User: The target is a DUF192 domain-containing protein.

Target sequence: MKKIKIKTDNIEFEAFYFKNIFELSKGLMFYRNGNALFEFKKEGNYKIWTLFMRFPIDLIFLKNMKIINIIKNVKPISLNPCTWKIYSNKEKYNYLLELDSRKKISEKLEIAQILKIKNYE

Starting binder: NEEEDEAERLMEEIAELFIDLLVFMATGREISPEELDKAEKRIAELLKRLGLSDAEAKAFVKFMRKILYSSVRPR

Modelled complex:
């Protein structure tokens, strides 16, 4: 598994970089903390859920690394049926950034910002 | 302790079964009804060993199925 740094004008943070089918399927399941960037090969209205998650996440929907939507504080699915939610974005996207809600990183993010992967530096 | 270890093992087995289904379906393949039923019955059994009632296990497996089919490639 590979970690990268993601950068905006205001902040920089670490995230796992998930690209293959196993990484995309498992995501951050069972992790105690962390951020992850999911790369999909093409744009889609992919469905997102939090089964087997251990902490709340913010969903940052990205089209070519530009933020097009943010959904904050998505709770892990528990045995309480009120948590049984599936999320998506009406506009197609090809990257998803999952942020640990407890770190408050999304408070420094805005729609239309372009995120950069610093690993190329 | 043994009780926490057993619960963790059961949850890991449930997750392995479900993730295998997710990965398989993400490749665009169809799961045979027999294989899906077998996996769902095993997951329900493991959930009941974790303390869920029969009704609760059935409801949770139904939701897991909803997740599984919502993850199929868009086409």
């Amino acid at each position: 598994m590979k970690k990268i740094k993601i950068k905006t004008d205001n902040i920089e943070f670490e995230a796992f970089y998930f690209k293959n089918i196993f990484e995309l399927s498992k995501g951050l399941m069972f992790y105690r903390n962390g951020n992850a960037l999911f790369e999909f090969k093409k744009e889609g209205n992919y469905k997102i859920w939090t089964l087997f998650m251990r902490f709340p996440i913010d969903l940052i929907f990205l089209k070519n690394m530009k933020i097009i939507n943010i959904i904050k504080n998505v709770k892990p699915i528990s045995l309480n049926p009120c948590t049984w939610k599936i999320y998506s974005n009406k506009e197609k996207y090809n990257y998803l950034l999952e942020l640990d809600s407890r770190k408050k990183i999304s408070e420094k993010l805005e729609i239309a910002q372009i995120l950069k992967i610093k690993n190329y530096e | 302790n043994e009780e926490e270890d057993e619960a963790e093992r059961l949850m890991e087995e449930i997750a392995e079964l479900f993730i295998d289904l997710l990965v398989f379906m993400a490749t665009g393949r169809e799961i045979s009804p027999e294989e899906l039923d077998k996996a769902e019955k095993r997951i329900a059994e493991l959930l009941k060993r974790l303390g869920l009632s029969d009704a609760e296990a059935k409801a949770f497996v139904k939701f897991m199925r909803k997740i599984l089919y919502s993850s199929v490639r868009p086409r």

Reply: All effects on binding described here are predictions from computed structures, as none of these binders has been made or assayed.

User: What do Ser71Asp and Arg75Met do to the binder?

Reply: Predicted binding stays about level, so neither replacement is kept. Ser71, in helix 3, rests against target Trp49, which aspartate only grazes. In the binder's tail, methionine trades arginine's like-charge encounter with target Lys42 for contact with target Ile21.

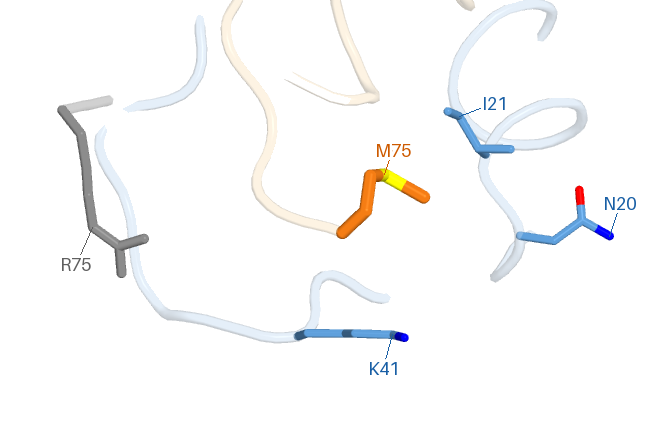
Arg75Met near target Ile21 and Lys41, with the old binder overlaid on the new pose; the old side chain is gray, the new orange and target residues blue. In every panel, a dashed line is a polar contact in that particular model; the description keeps to bonds found in a majority of the models.

User: What about Ala15His with Ile67Thr?

Reply: The pair comes out far behind in the prediction, with no reliable placement on the target. Ala15, in helix 1, fits against target Phe30 and Phe52, while Ile67 meets target Trp49, Leu51 and Ile86. Histidine may crowd the first patch, and threonine may be too small and polar for the second.

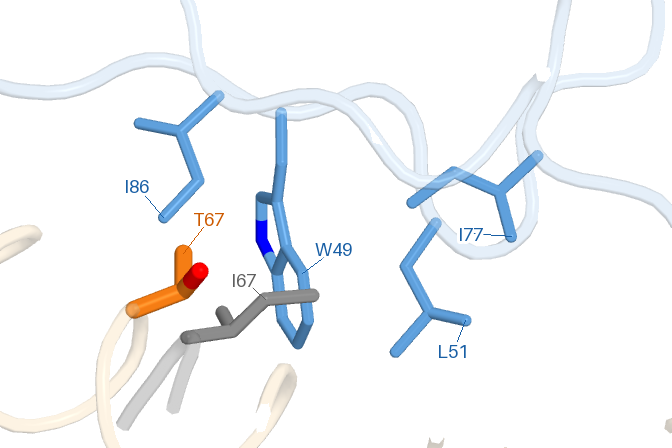
Ile67Thr beside target Trp49, Leu51 and Ile86.

User: And Arg75Leu alone?

Reply: The prediction hardly moves, so the starting design stays. Leucine reaches target Ile21 and removes the positive charge near target Lys42, suggesting that this repulsion costs little.

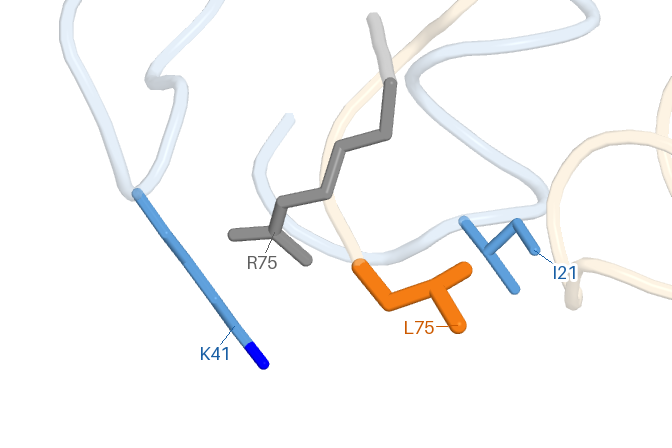
Arg75Leu near target Ile21 and Lys41, with the old binder overlaid on the new pose.

User: How do Phe60Tyr and Phe63Trp fare?

Reply: Together they are predicted to impair binding severely. Between them, these helix 3 phenylalanines cover target Leu51, Ile77, Leu79, Trp84 and Ile86. Added bulk may not fit, but the modelled arrangement is uncertain and neither replacement can be singled out.

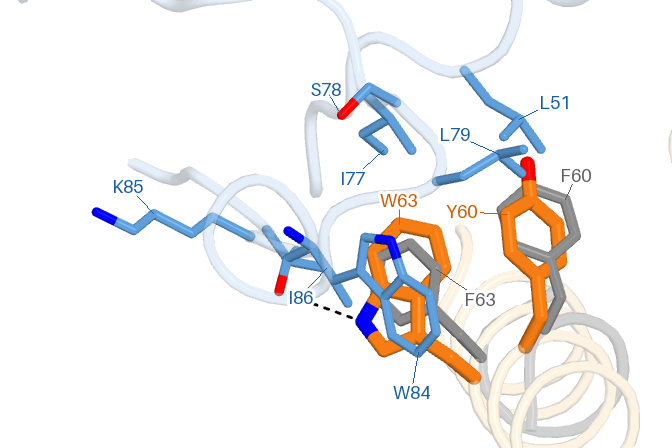
Phe60Tyr and Phe63Trp among target Leu51, Ile77, Leu79 and Trp84.

User: What happens with Leu22Met and Ala59Arg?

Reply: This is a poorer predicted binder. Methionine, in helix 1, keeps leucine's contact with target Trp49 and adds target Ser25 and Met29. Arginine, in helix 3, lies against target Trp84 as alanine does. The contacts do not explain the decline.

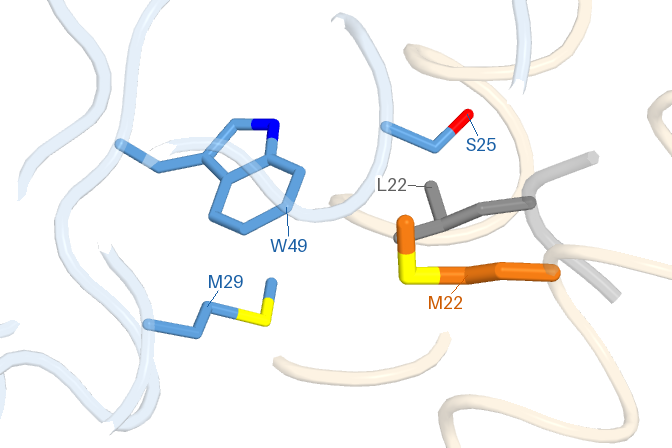
Leu22Met with target Ser25, Met29 and Trp49.

User: And Ile67Thr with Ser70Asp?

Reply: This step falls far behind in the prediction and yields no dependable complex. Binder Ser70 touches target Lys47, so aspartate could in principle form a charge pair. Both designs containing Ile67Thr fare badly, which casts suspicion on lost hydrophobic packing without isolating it.

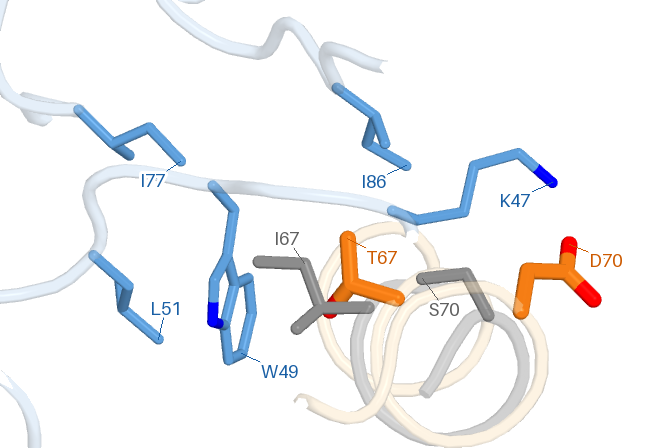
Ile67Thr and Ser70Asp near target Lys47, Trp49 and Ile86.

User: What about Ile19Trp and Phe60Ile?

Reply: They make a much poorer predicted binder, whose position is unresolved. Ile19, in helix 1, lies against target Lys26 and Met29, where tryptophan may be too large. Isoleucine at binder position 60 may also cover less of the hydrophobic surface than a ring does.

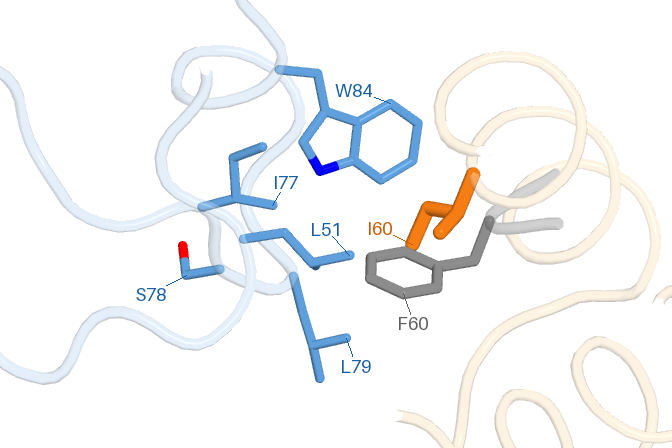
Phe60Ile with target Leu51, Ile77, Leu79 and Trp84.

User: How about Phe60Trp with Met64Val?

Reply: These are predicted to impair binding. Tryptophan exchanges target Ile77 for Phe52, and valine retains methionine's contact with target Leu51. The larger ring might shift the fit, or the beta-branched valine might weaken helix 3.

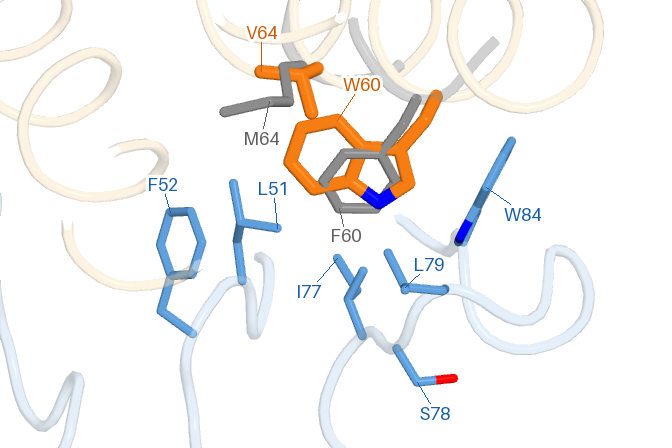
Phe60Trp and Met64Val beside target Leu51, Phe52 and Trp84.

User: What does Leu47Val do?

Reply: It comes out behind in the prediction. Neither side chain at this helix 2 position touches the target consistently, yet binder Phe60 loses target Ile77 and binder Ile67 loses target Leu51. Leucine may support helix 3 from within the binder.

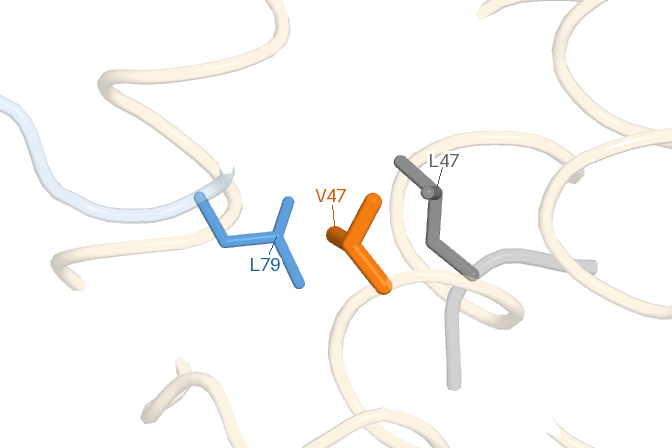
Leu47Val shown with target Leu79.

User: And Arg75Asn?

Reply: Predicted binding is essentially unchanged, and the replacement is dropped. Asparagine removes the charge near target Lys42 and finds no lasting partner. This tail position appears tolerant of both polar and hydrophobic residues.

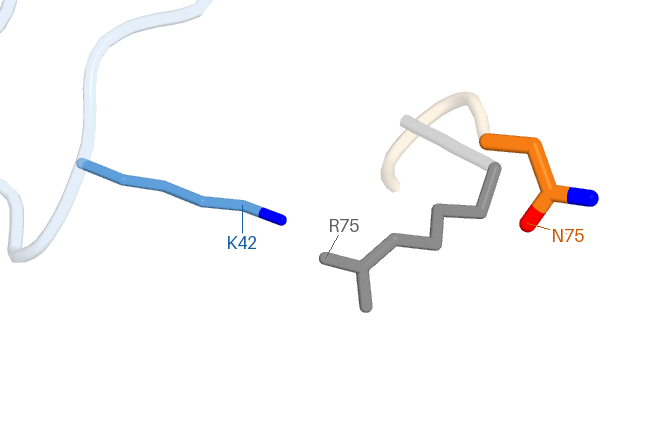
Arg75Asn shown with target Lys42.

User: What about Ala26Pro?

Reply: It is a poorer predicted binder than the starting design. Alanine, late in helix 1, touches target Ile21, and proline loses that contact. Lacking a backbone amide hydrogen, proline may distort the helical turn.

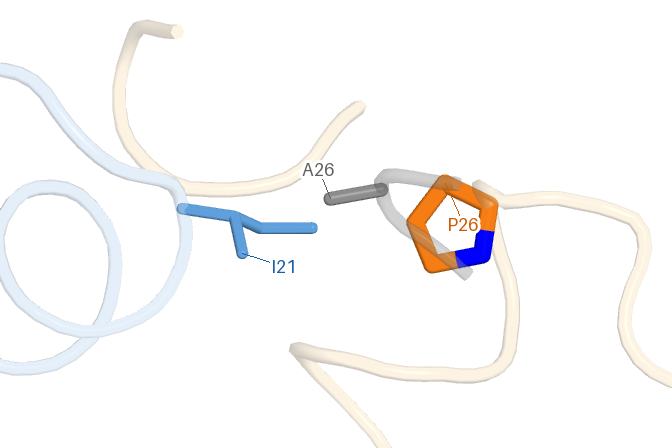
Ala26Pro shown with target Ile21.

User: And Ala26Arg?

Reply: It comes out ahead in the prediction and becomes the best design so far. Arginine keeps the contact with target Ile21 and hydrogen-bonds to target Ser25. Its long stem and polar tip seem to suit this mixed surface. Binder Phe18 and Leu22 also gain target Trp49 and Ser25, respectively, although binder Ile67 loses target Leu51.

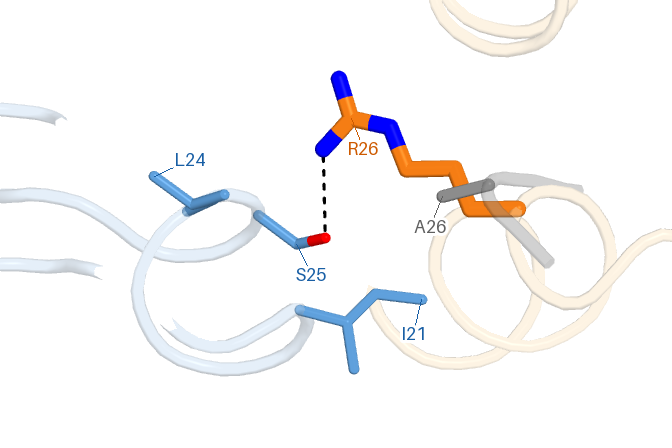
Ala26Arg beside target Ile21, Leu24 and Ser25.

User: With Arg26 in the binder, what does Met11Glu do?

Reply: It makes little difference to predicted binding and is not kept. This helix 1 position leaves target Phe52 for Phe30 and forms a salt bridge with target Arg54. Binder Glu8 loses its own bridge to that arginine, so one charge pair may simply substitute for another.

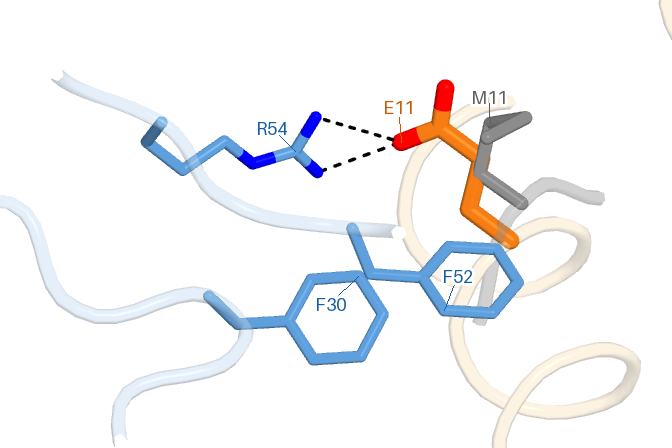
Met11Glu with target Phe30, Phe52 and Arg54.

User: How does Ile19Gln fare?

Reply: It is predicted to impair binding greatly. Glutamine still reaches target Lys26 but loses target Met29, and binder Glu12 parts from target Phe30. A polar amide is probably a poor substitute for isoleucine against methionine.

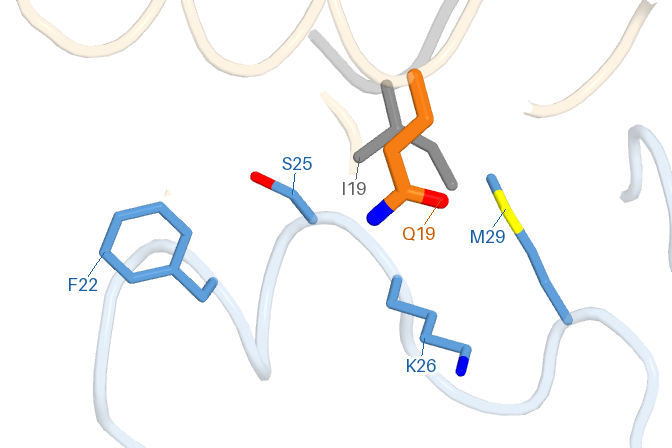
Ile19Gln near target Lys26 and Met29.

User: What about Val23Thr with Leu47Gln?

Reply: The prediction puts them far behind the best design so far. In helix 1, threonine gives up valine's packing against target Phe22 for a hydrogen bond to target Ser25. Target Leu79 loses binder Phe60 and its faint contact with binder position 47. Either polar replacement could be disrupting hydrophobic packing.

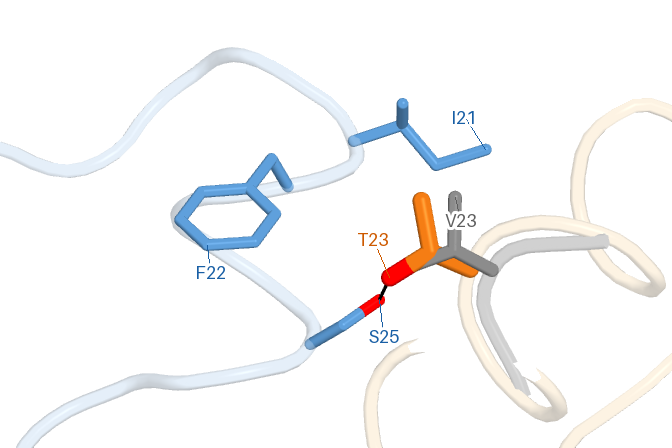
Val23Thr beside target Ile21, Phe22 and Ser25.

User: And Leu22Gln with Ile67Gln?

Reply: The result is a much poorer predicted binder. Binder position 22 loses target Trp49 and only brushes target Ser25. Binder Gln67 hydrogen-bonds to the backbone of target Lys47 but lacks isoleucine's contact with target Ile86. Binder Phe18 also leaves target Leu51 and Phe52, so the new bond apparently cannot repay the lost packing.

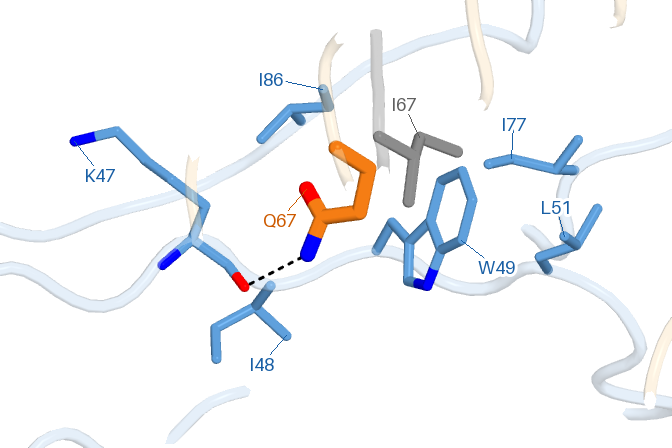
Ile67Gln with target Lys47, Trp49 and Ile86.

User: What do Glu12Arg and Phe60Tyr do?

Reply: They are predicted to improve binding, and both are kept. Arginine, in helix 1, stays against target Phe30 but brings a like charge near target Arg54. Tyrosine holds target Leu51, Leu79 and Trp84 while losing Ile77. Target Leu51 regains binder Ile67 and loses binder Met64. These contacts do not clearly explain the gain, and neither replacement earns sole credit. Since tyrosine is tolerated here, Phe63Trp becomes the likelier problem in the earlier pairing.

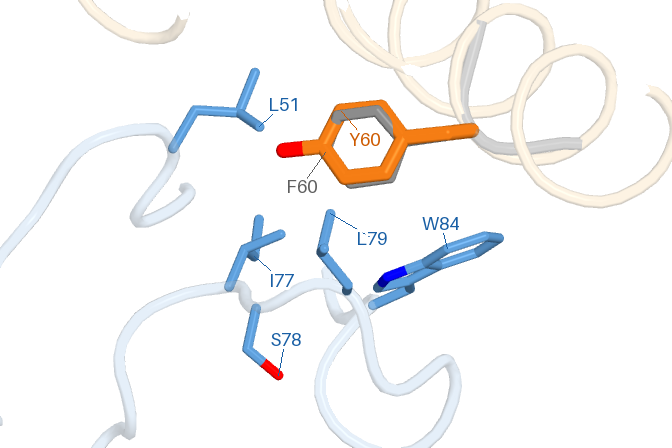
Phe60Tyr among target Leu51, Ile77, Leu79 and Trp84.

User: Which design is best overall?

Reply: The one carrying Glu12Arg, Ala26Arg and Phe60Tyr. It is a far better predicted binder than the starting design, with a confidently modelled interface.

Final sequence: NEEEDEAERLMREIAELFIDLLVFMRTGREISPEELDKAEKRIAELLKRLGLSDAEAKAYVKFMRKILYSSVRPR

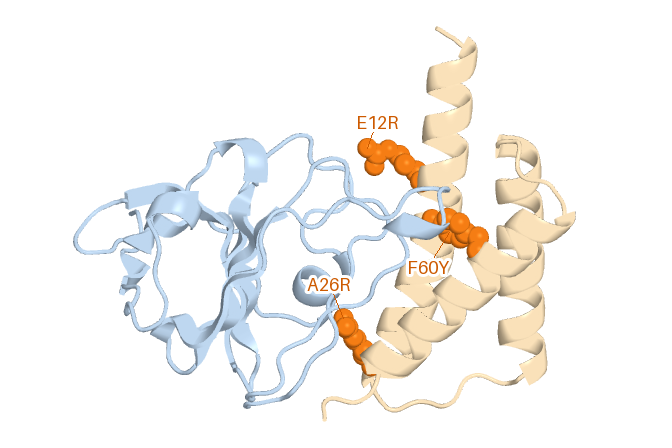
The final complex, with the target pale blue, the binder pale orange and side chains that differ from the start as orange spheres.

User: What does this target want from a binder?

Reply: The predictions favor a hydrophobic face built from helices 1 and 3. On binder helix 1, small Ala15 and aromatic Phe18 cover target Phe30, Trp49, Leu51 and Phe52, while aliphatic Ile19, Leu22 and Val23 meet target Met29, Trp49 and Phe22. On binder helix 3, Tyr60, Phe63 and Ile67 span target Leu51, Ile77, Leu79, Trp84 and Ile86.

Around that face, they favor arginine at binder position 26, reaching target Ile21 and Ser25, and binder Arg12 together with Tyr60. Binder position 47 appears to prefer leucine, whereas position 11 tolerates glutamate and position 75 accepts varied side chains.

They disfavor glutamine at binder position 19 and proline at 26. On evidence from paired replacements only, they also argue against polar residues at 22, 23, 47 and 67, even when a hydrogen bond results, and against histidine at 15 or tryptophan at 19, 60 and 63.